Sequence changes in a minibinder against a Thermoplasmata protein adenylyltransferase

Target (possibly one domain of the full protein): MEDTDVKIANVMDLESLGRSISPIAKRCNITGVFLFGSRARGDFDENSDYDLVVDVNDDYDIGDHVRFIDDVSKALGHDVDVITRRSLNDDRFSKDVLREMVHVC

Starting binder, 70 residues: QISRKEEKRRYRALSIKEEMERYLERNGIGEDLTPEEKIEAMIEILEKFGISAKAVRERILEHVKLAIAQ

Predicted starting complex, target first:
Amino acid sequence: MEDTDVKIANVMDLESLGRSISPIAKRCNITGVFLFGSRARGDFDENSDYDLVVDVNDDYDIGDHVRFIDDVSKALGHDVDVITRRSLNDDRFSKDVLREMVHVC
Amino acid sequence: QISRKEEKRRYRALSIKEEMERYLERNGIGEDLTPEEKIEAMIEILEKFGISAKAVRERILEHVKLAIAQ
């Protein structure tokens, strides 16, 4: 019977990441977290940052933004770069990020 | 590569700047302030919220200063 190959392994890696981030996201008024950049493309090394896009609710503020960066960085043991989806625009960078990003939690 | 890395840095700063501006507006802060005074207020607010992770806070402050300077 066919093995549902590499996608299953990638889903499990993303599932583990989501389990780490989800409780942090929930307490920071974040309603969705997406991974982009080298870790989403698979061309990262052990020292690479995590690049995240976040969806937020109306209660989100700068305190939540800072706490999310700090708490996720501690949980993952790596630097974390966070961009809100609402700050993205119509330019090439934004389009590339939106195209490559993968849902985490 | 350099271009994408620079764009990422710009959007990180823009995200912080926009969330800070929403906070200032929501709380009525900065209506009477000069641009320089707004920068100082933003730094003070970031320090208030980021006290537990000094190194991360300093990186965020650097990005805020860059976003405002443009």

In the starting complex, the binder's first helix lay across target Ile83, Ser87, Leu88 and Phe93, with the acidic Asp51, Asp81 and Asp91 nearby. Its second and third helices reached a helical patch around target Ile62, Val66 and Ile69. All structures and binding outcomes here were computed, not measured. Each variant was made from, and compared with, the best design so far, called the template.

1. Arg26Lys + Phe49Leu had a predicted affinity similar to the template's. Binder Leu49 covered target Ile62 and Gly63 as the phenylalanine had, while Lys26 lost the arginine's hydrogen bond to the backbone of target Asp58. Neither the ring nor that bond seemed essential, and the template stayed as it was.

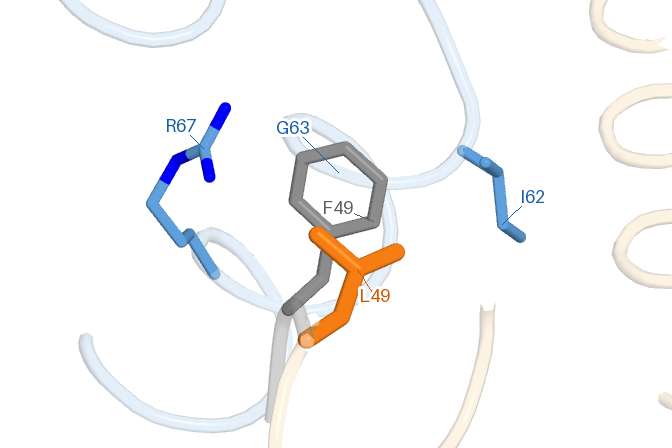
Phe49Leu near target Ile62, Gly63 and Arg67, with the old side chain gray, the new one orange and target residues blue. Dashes in these pictures mark polar contacts in a single prediction; the text follows the consensus of the predictions, so the two can differ.

2. Tyr11Arg + Met20Ala + Ala53Ser likely disfavored complex formation. Binder Tyr11 had nestled among target Ile83, Ser87, Leu88, Asp91 and Phe93, hydrogen bonding to Asn89, Asp91 and Ser94. Arginine kept much of that and formed a salt bridge with Asp91, but binder Arg10 lost its own bridge there. Ala20 hardly reached target Ile62, and position 53 remained peripheral. Losing the ring or the methionine's nonpolar surface could explain the drop.

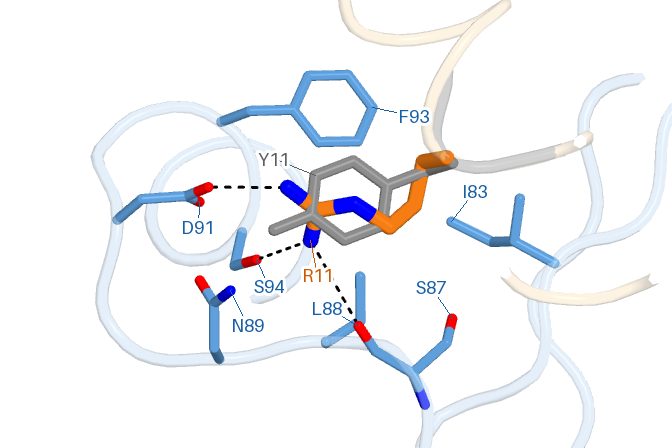
Tyr11Arg among target Ile83, Leu88, Asp91 and Phe93.

3. Ser15Asp + Ala53Ser was predicted to perform worse than the template. Binder Ser15 had hydrogen bonded to target Ser87 and the Thr84 backbone. Aspartate kept both bonds and added another to Thr84, while Ser53 only grazed target Asp70. A few contacts slipped elsewhere, and the cost of partly burying a charge may have outweighed the extra bond.

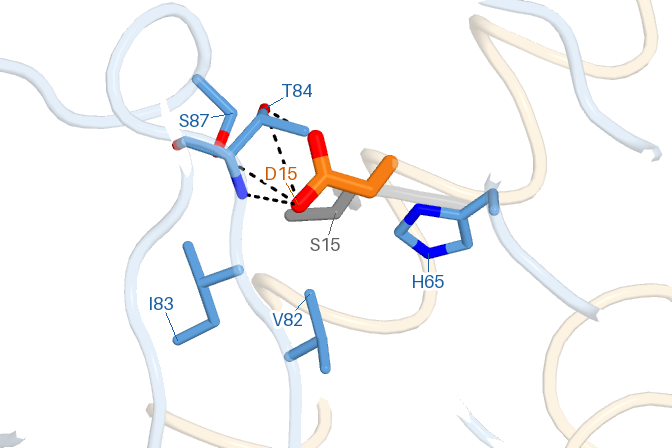
Ser15Asp beside target Thr84 and Ser87.

4. Tyr11Ser + Glu18Arg + Ser52Met was likely a large setback. Binder Ser11 touched only target Ile83 and Phe93 and made none of the tyrosine's hydrogen bonds. Arg18 still rested on target Ser87, and Met52 traded a hydrogen bond with target Asp70 for contact with Val66. The underfilled pocket around position 11 was the most plausible cause.

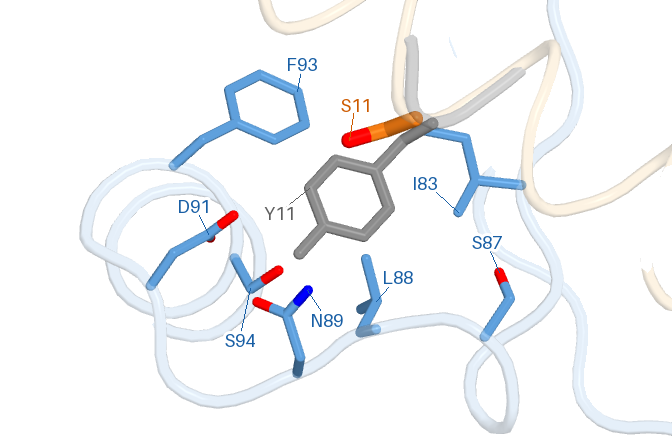
Tyr11Ser facing target Ile83, Leu88 and Phe93.

5. With Tyr11Val + Arg22Asp in place, predicted binding fell sharply. Binder Val11 reached target Ile83, Ser87 and Phe93, but not Leu88 or the tyrosine's polar partners. Asp22 removed a positive charge next to target Arg86, yet made no lasting contact itself. A greasy side chain at 11 was apparently insufficient if it was short.

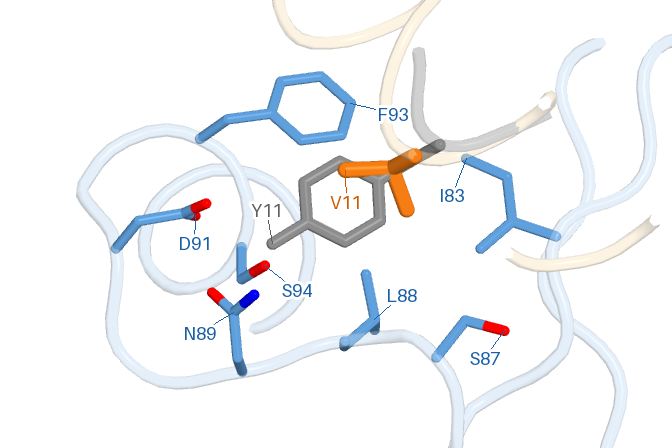
Tyr11Val facing target Ile83, Ser87, Leu88 and Phe93.

6. Arg10Asn + Tyr11Phe + Phe49Met gave higher predicted affinity, and all three changes entered the template. Binder Phe11 filled the same pocket without the tyrosine's hydrogen bonds, and Asn10 gave up the salt bridge to target Asp91. Met49 only skimmed the surface, but binder Met42, Ile51 and Arg59 gained contacts with target Ile62, Gly63 and Ile69, respectively. That repacking may have helped, though no single change could be credited.

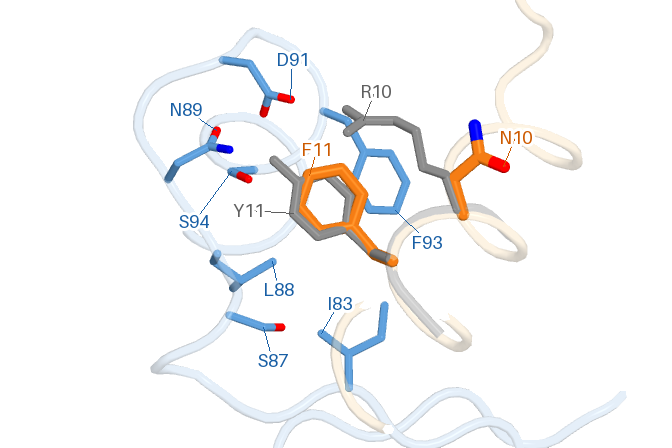
Tyr11Phe and Arg10Asn near target Leu88, Asp91 and Phe93.

7. Leu14Ile + Glu18Ala likely weakened the complex. Both original binder residues had leaned on target Ser87. Isoleucine, which branches closer to the backbone, scarcely reached it, and alanine made no stable contact. Binder Arg59 also lost a salt bridge to target Asp70. Covering Ser87 probably called for longer side chains.

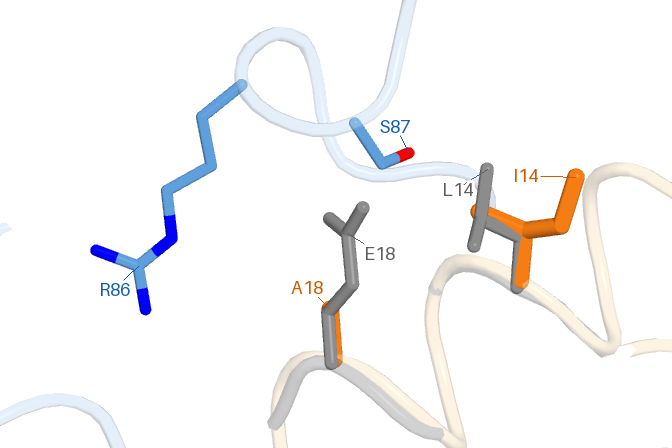
Leu14Ile and Glu18Ala near target Arg86 and Ser87.

8. Arg4Tyr + Glu7Asp performed on par with the template in the prediction and was not kept. Binder Arg4 had paired with target Glu100 but sat close to the like-charged Arg41. Tyrosine hydrogen bonded to both and kept the contact with Phe93. Asp7 also stayed on Phe93 and no longer crowded target Asp91. The contacts did not explain why this brought no gain.

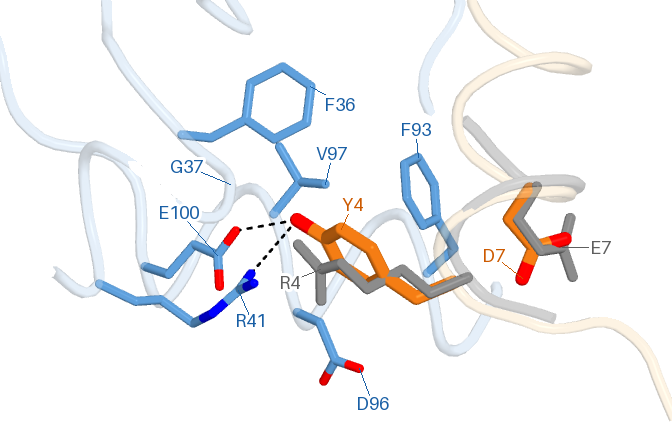
Arg4Tyr and Glu7Asp near target Arg41, Phe93 and Glu100.

9. Tyr23Asn + Leu46Glu + Arg59Lys was likely a step backward. Binder Tyr23 and Leu46 had both covered target Ile62. Asn23 mostly withdrew, and Glu46 put a negative charge near target Asp61. Lys59 touched target Asp70 but lacked the arginine's salt bridge and its contacts with Val66 and Ile69. All three stripped cover from nonpolar target surface, which probably hurt.

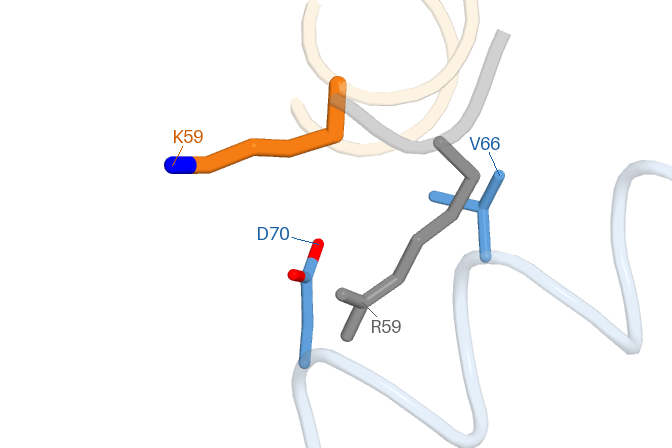
Arg59Lys near target Val66 and Asp70, with the old binder overlaid on the new pose.

10. With Ser15Arg + Tyr23Ile + Arg59Val, modelled binding dropped steeply. The binder could not be placed reliably, so there were no new contacts to interpret. Arginine may have been too large for the serine's spot against target Thr84 and Ser87, but the other two changes also replaced interface residues.

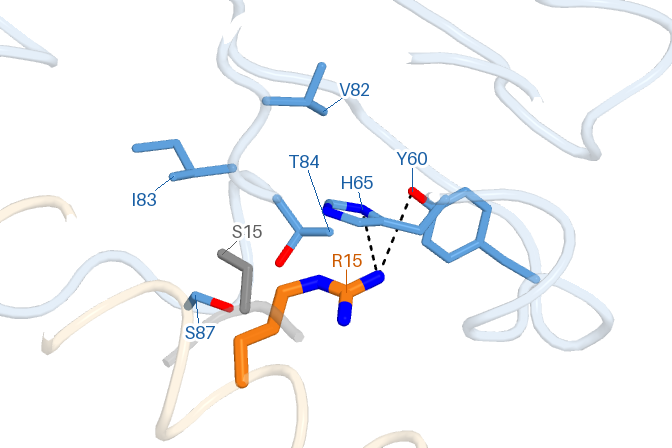
Ser15Arg near target His65, Thr84 and Ser87.

11. Ser15Leu + Ile51Thr + Arg59Tyr had lower predicted affinity than the template. Binder Leu15 touched target Ile83 and Ser87, but its side chain could not supply the serine's hydrogen bonds. Thr51 kept target Val66 and bonded to Asp70 while letting go of Gly63 and Arg67. Tyr59 found no steady partner. Any of these losses could have contributed.

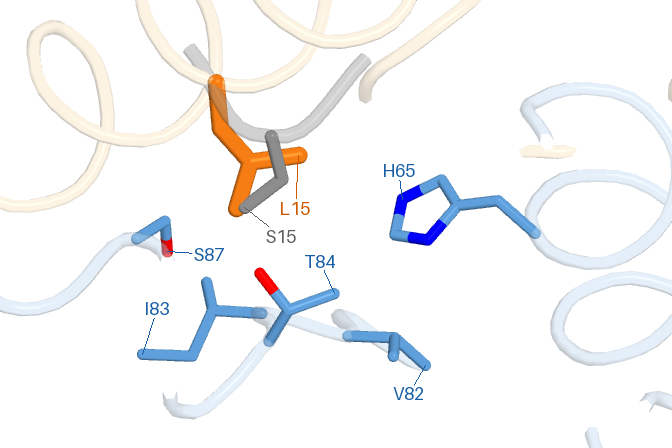
Ser15Leu beside target Ile83, Thr84 and Ser87.

12. Arg4Lys + Phe11Tyr likely left complex formation unaffected, so the template stood. Binder Lys4 lost the salt bridge to target Glu100 and only brushed Phe93. Tyr11 regained the hydrogen bonds to target Asn89, Asp91 and Ser94. Unless the two effects cancelled, the ring at 11 mattered more than its hydroxyl.

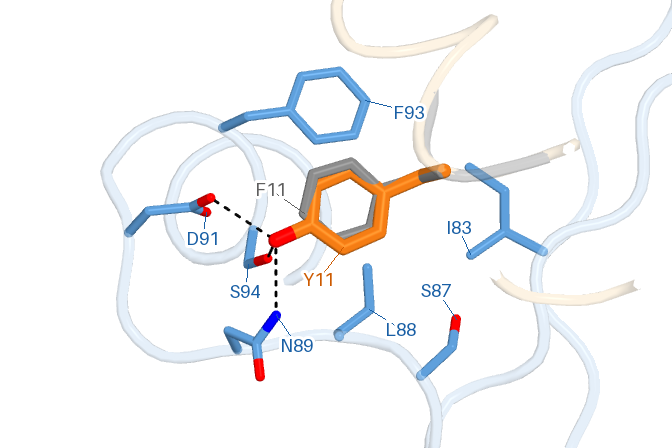
Phe11Tyr among target Asn89, Asp91, Phe93 and Ser94.

13. Arg4Tyr + Arg12Ile was predicted to outperform the template, and both changes were carried forward. Binder Tyr4 again linked target Arg41 and Glu100. Ile12 gave up the salt bridge to target Asp81 but still lay against it, and extended onto the nonpolar Ile83. Since Tyr4 had brought no gain in variant 8, Ile12 was the likelier source, although Asp7 could have masked a benefit there.

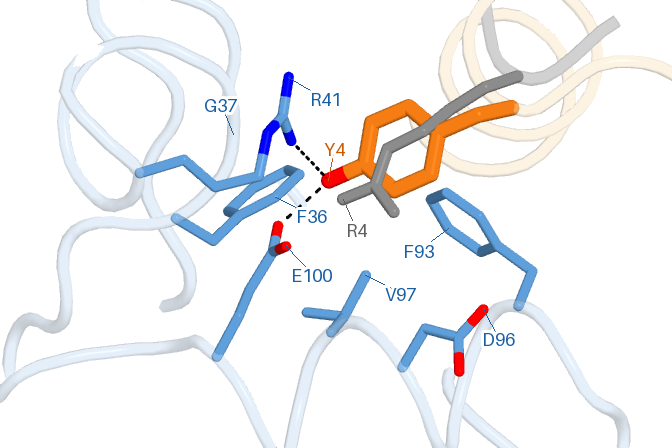
Arg4Tyr near target Arg41, Phe93 and Glu100.

14. Met49His + Ile60Trp was likely a setback. Binder His49 settled on target Gly63, where methionine had made only glancing contact, and Trp60 added target Ile69 to the isoleucine's contact with Val66. However, binder Leu46, Ile51 and Arg59 each lost a contact on that patch. The new rings may have displaced well-fitted neighbors.

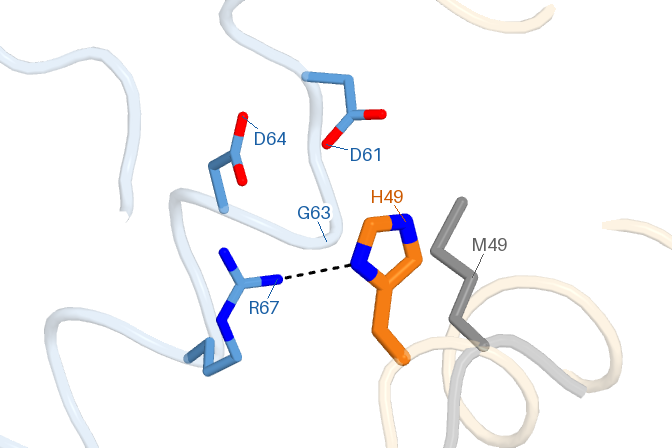
Met49His near target Asp61, Gly63 and Arg67.

15. With Ser15Asp + Glu18Asp + Glu19Asn in place, predicted binding fell a long way. Binder Glu19 had lain on target Tyr60 and Ile62 and formed a salt bridge with Arg86. Asn19 kept that footing but only hydrogen bonded to Arg86, with Asp18 taking over the bridge and leaving target Ser87. Asp15 again added a bond to target Thr84. The new polar contacts apparently did not repay the charge at 15 or the shorter side chains at 18 and 19.

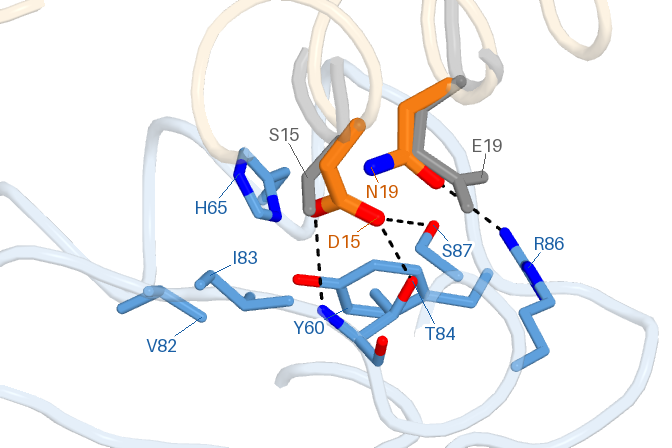
Ser15Asp and Glu19Asn near target Thr84, Arg86 and Ser87.

16. Glu7Arg + Glu19Asn + Arg26Lys had far lower predicted affinity than the template. Binder Arg7 stayed on target Phe93, and position 26 remained marginal. Asn19 once more reduced the salt bridge with target Arg86 to a hydrogen bond, while binder Arg59 lost some packing. Two large drops sharing Glu19Asn suggested that the glutamate mattered, though it was never changed alone.

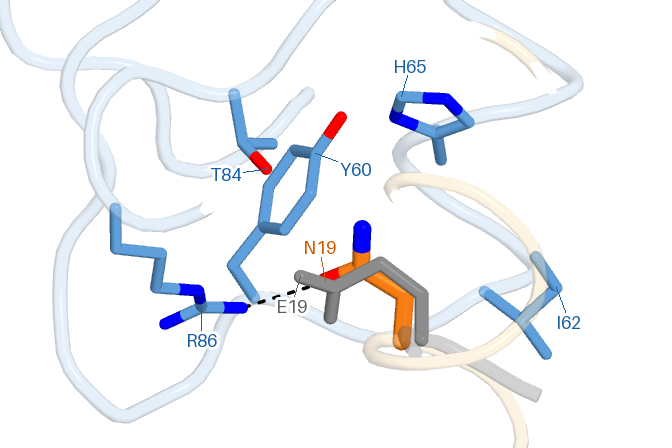
Glu19Asn near target Tyr60, Ile62 and Arg86.

Variant 13 was the best design overall. It carried Arg4Tyr + Arg10Asn + Tyr11Phe + Arg12Ile + Phe49Met, had a confidently modelled interface, and was predicted to bind far better than the start.

Final binder: QISYKEEKRNFIALSIKEEMERYLERNGIGEDLTPEEKIEAMIEILEKMGISAKAVRERILEHVKLAIAQ

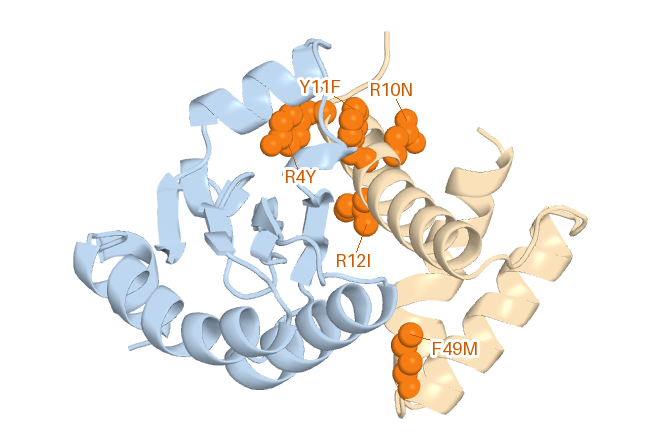
The final complex, with the target pale blue, the binder pale orange and side chains that differ from the start as orange spheres.

For this target, the predictions favored an aromatic ring at binder position 11, either phenylalanine or tyrosine, against target Ile83, Leu88 and Phe93. Along the same helix they favored isoleucine at 12 over target Ile83, a small neutral serine at 15 bonding to Thr84 and Ser87, and glutamate at 19 paired with Arg86. Leu14 and Glu18 appeared useful for covering target Ser87, while position 4 tolerated several side chains.

On target Ile62, Val66 and Ile69, the predictions favored largely nonpolar cover from binder Tyr23, Met42, Leu46, Ile51 and Ile60, with Arg59 also reaching target Asp70. Since changes always came in groups, the warnings were inferences too: avoid short or charged residues at 11, bulk or charge at 15, asparagine at 19, polar replacements over target Ile62, and replacing Arg59. Extra hydrogen bonds alone were a poor guide to predicted binding.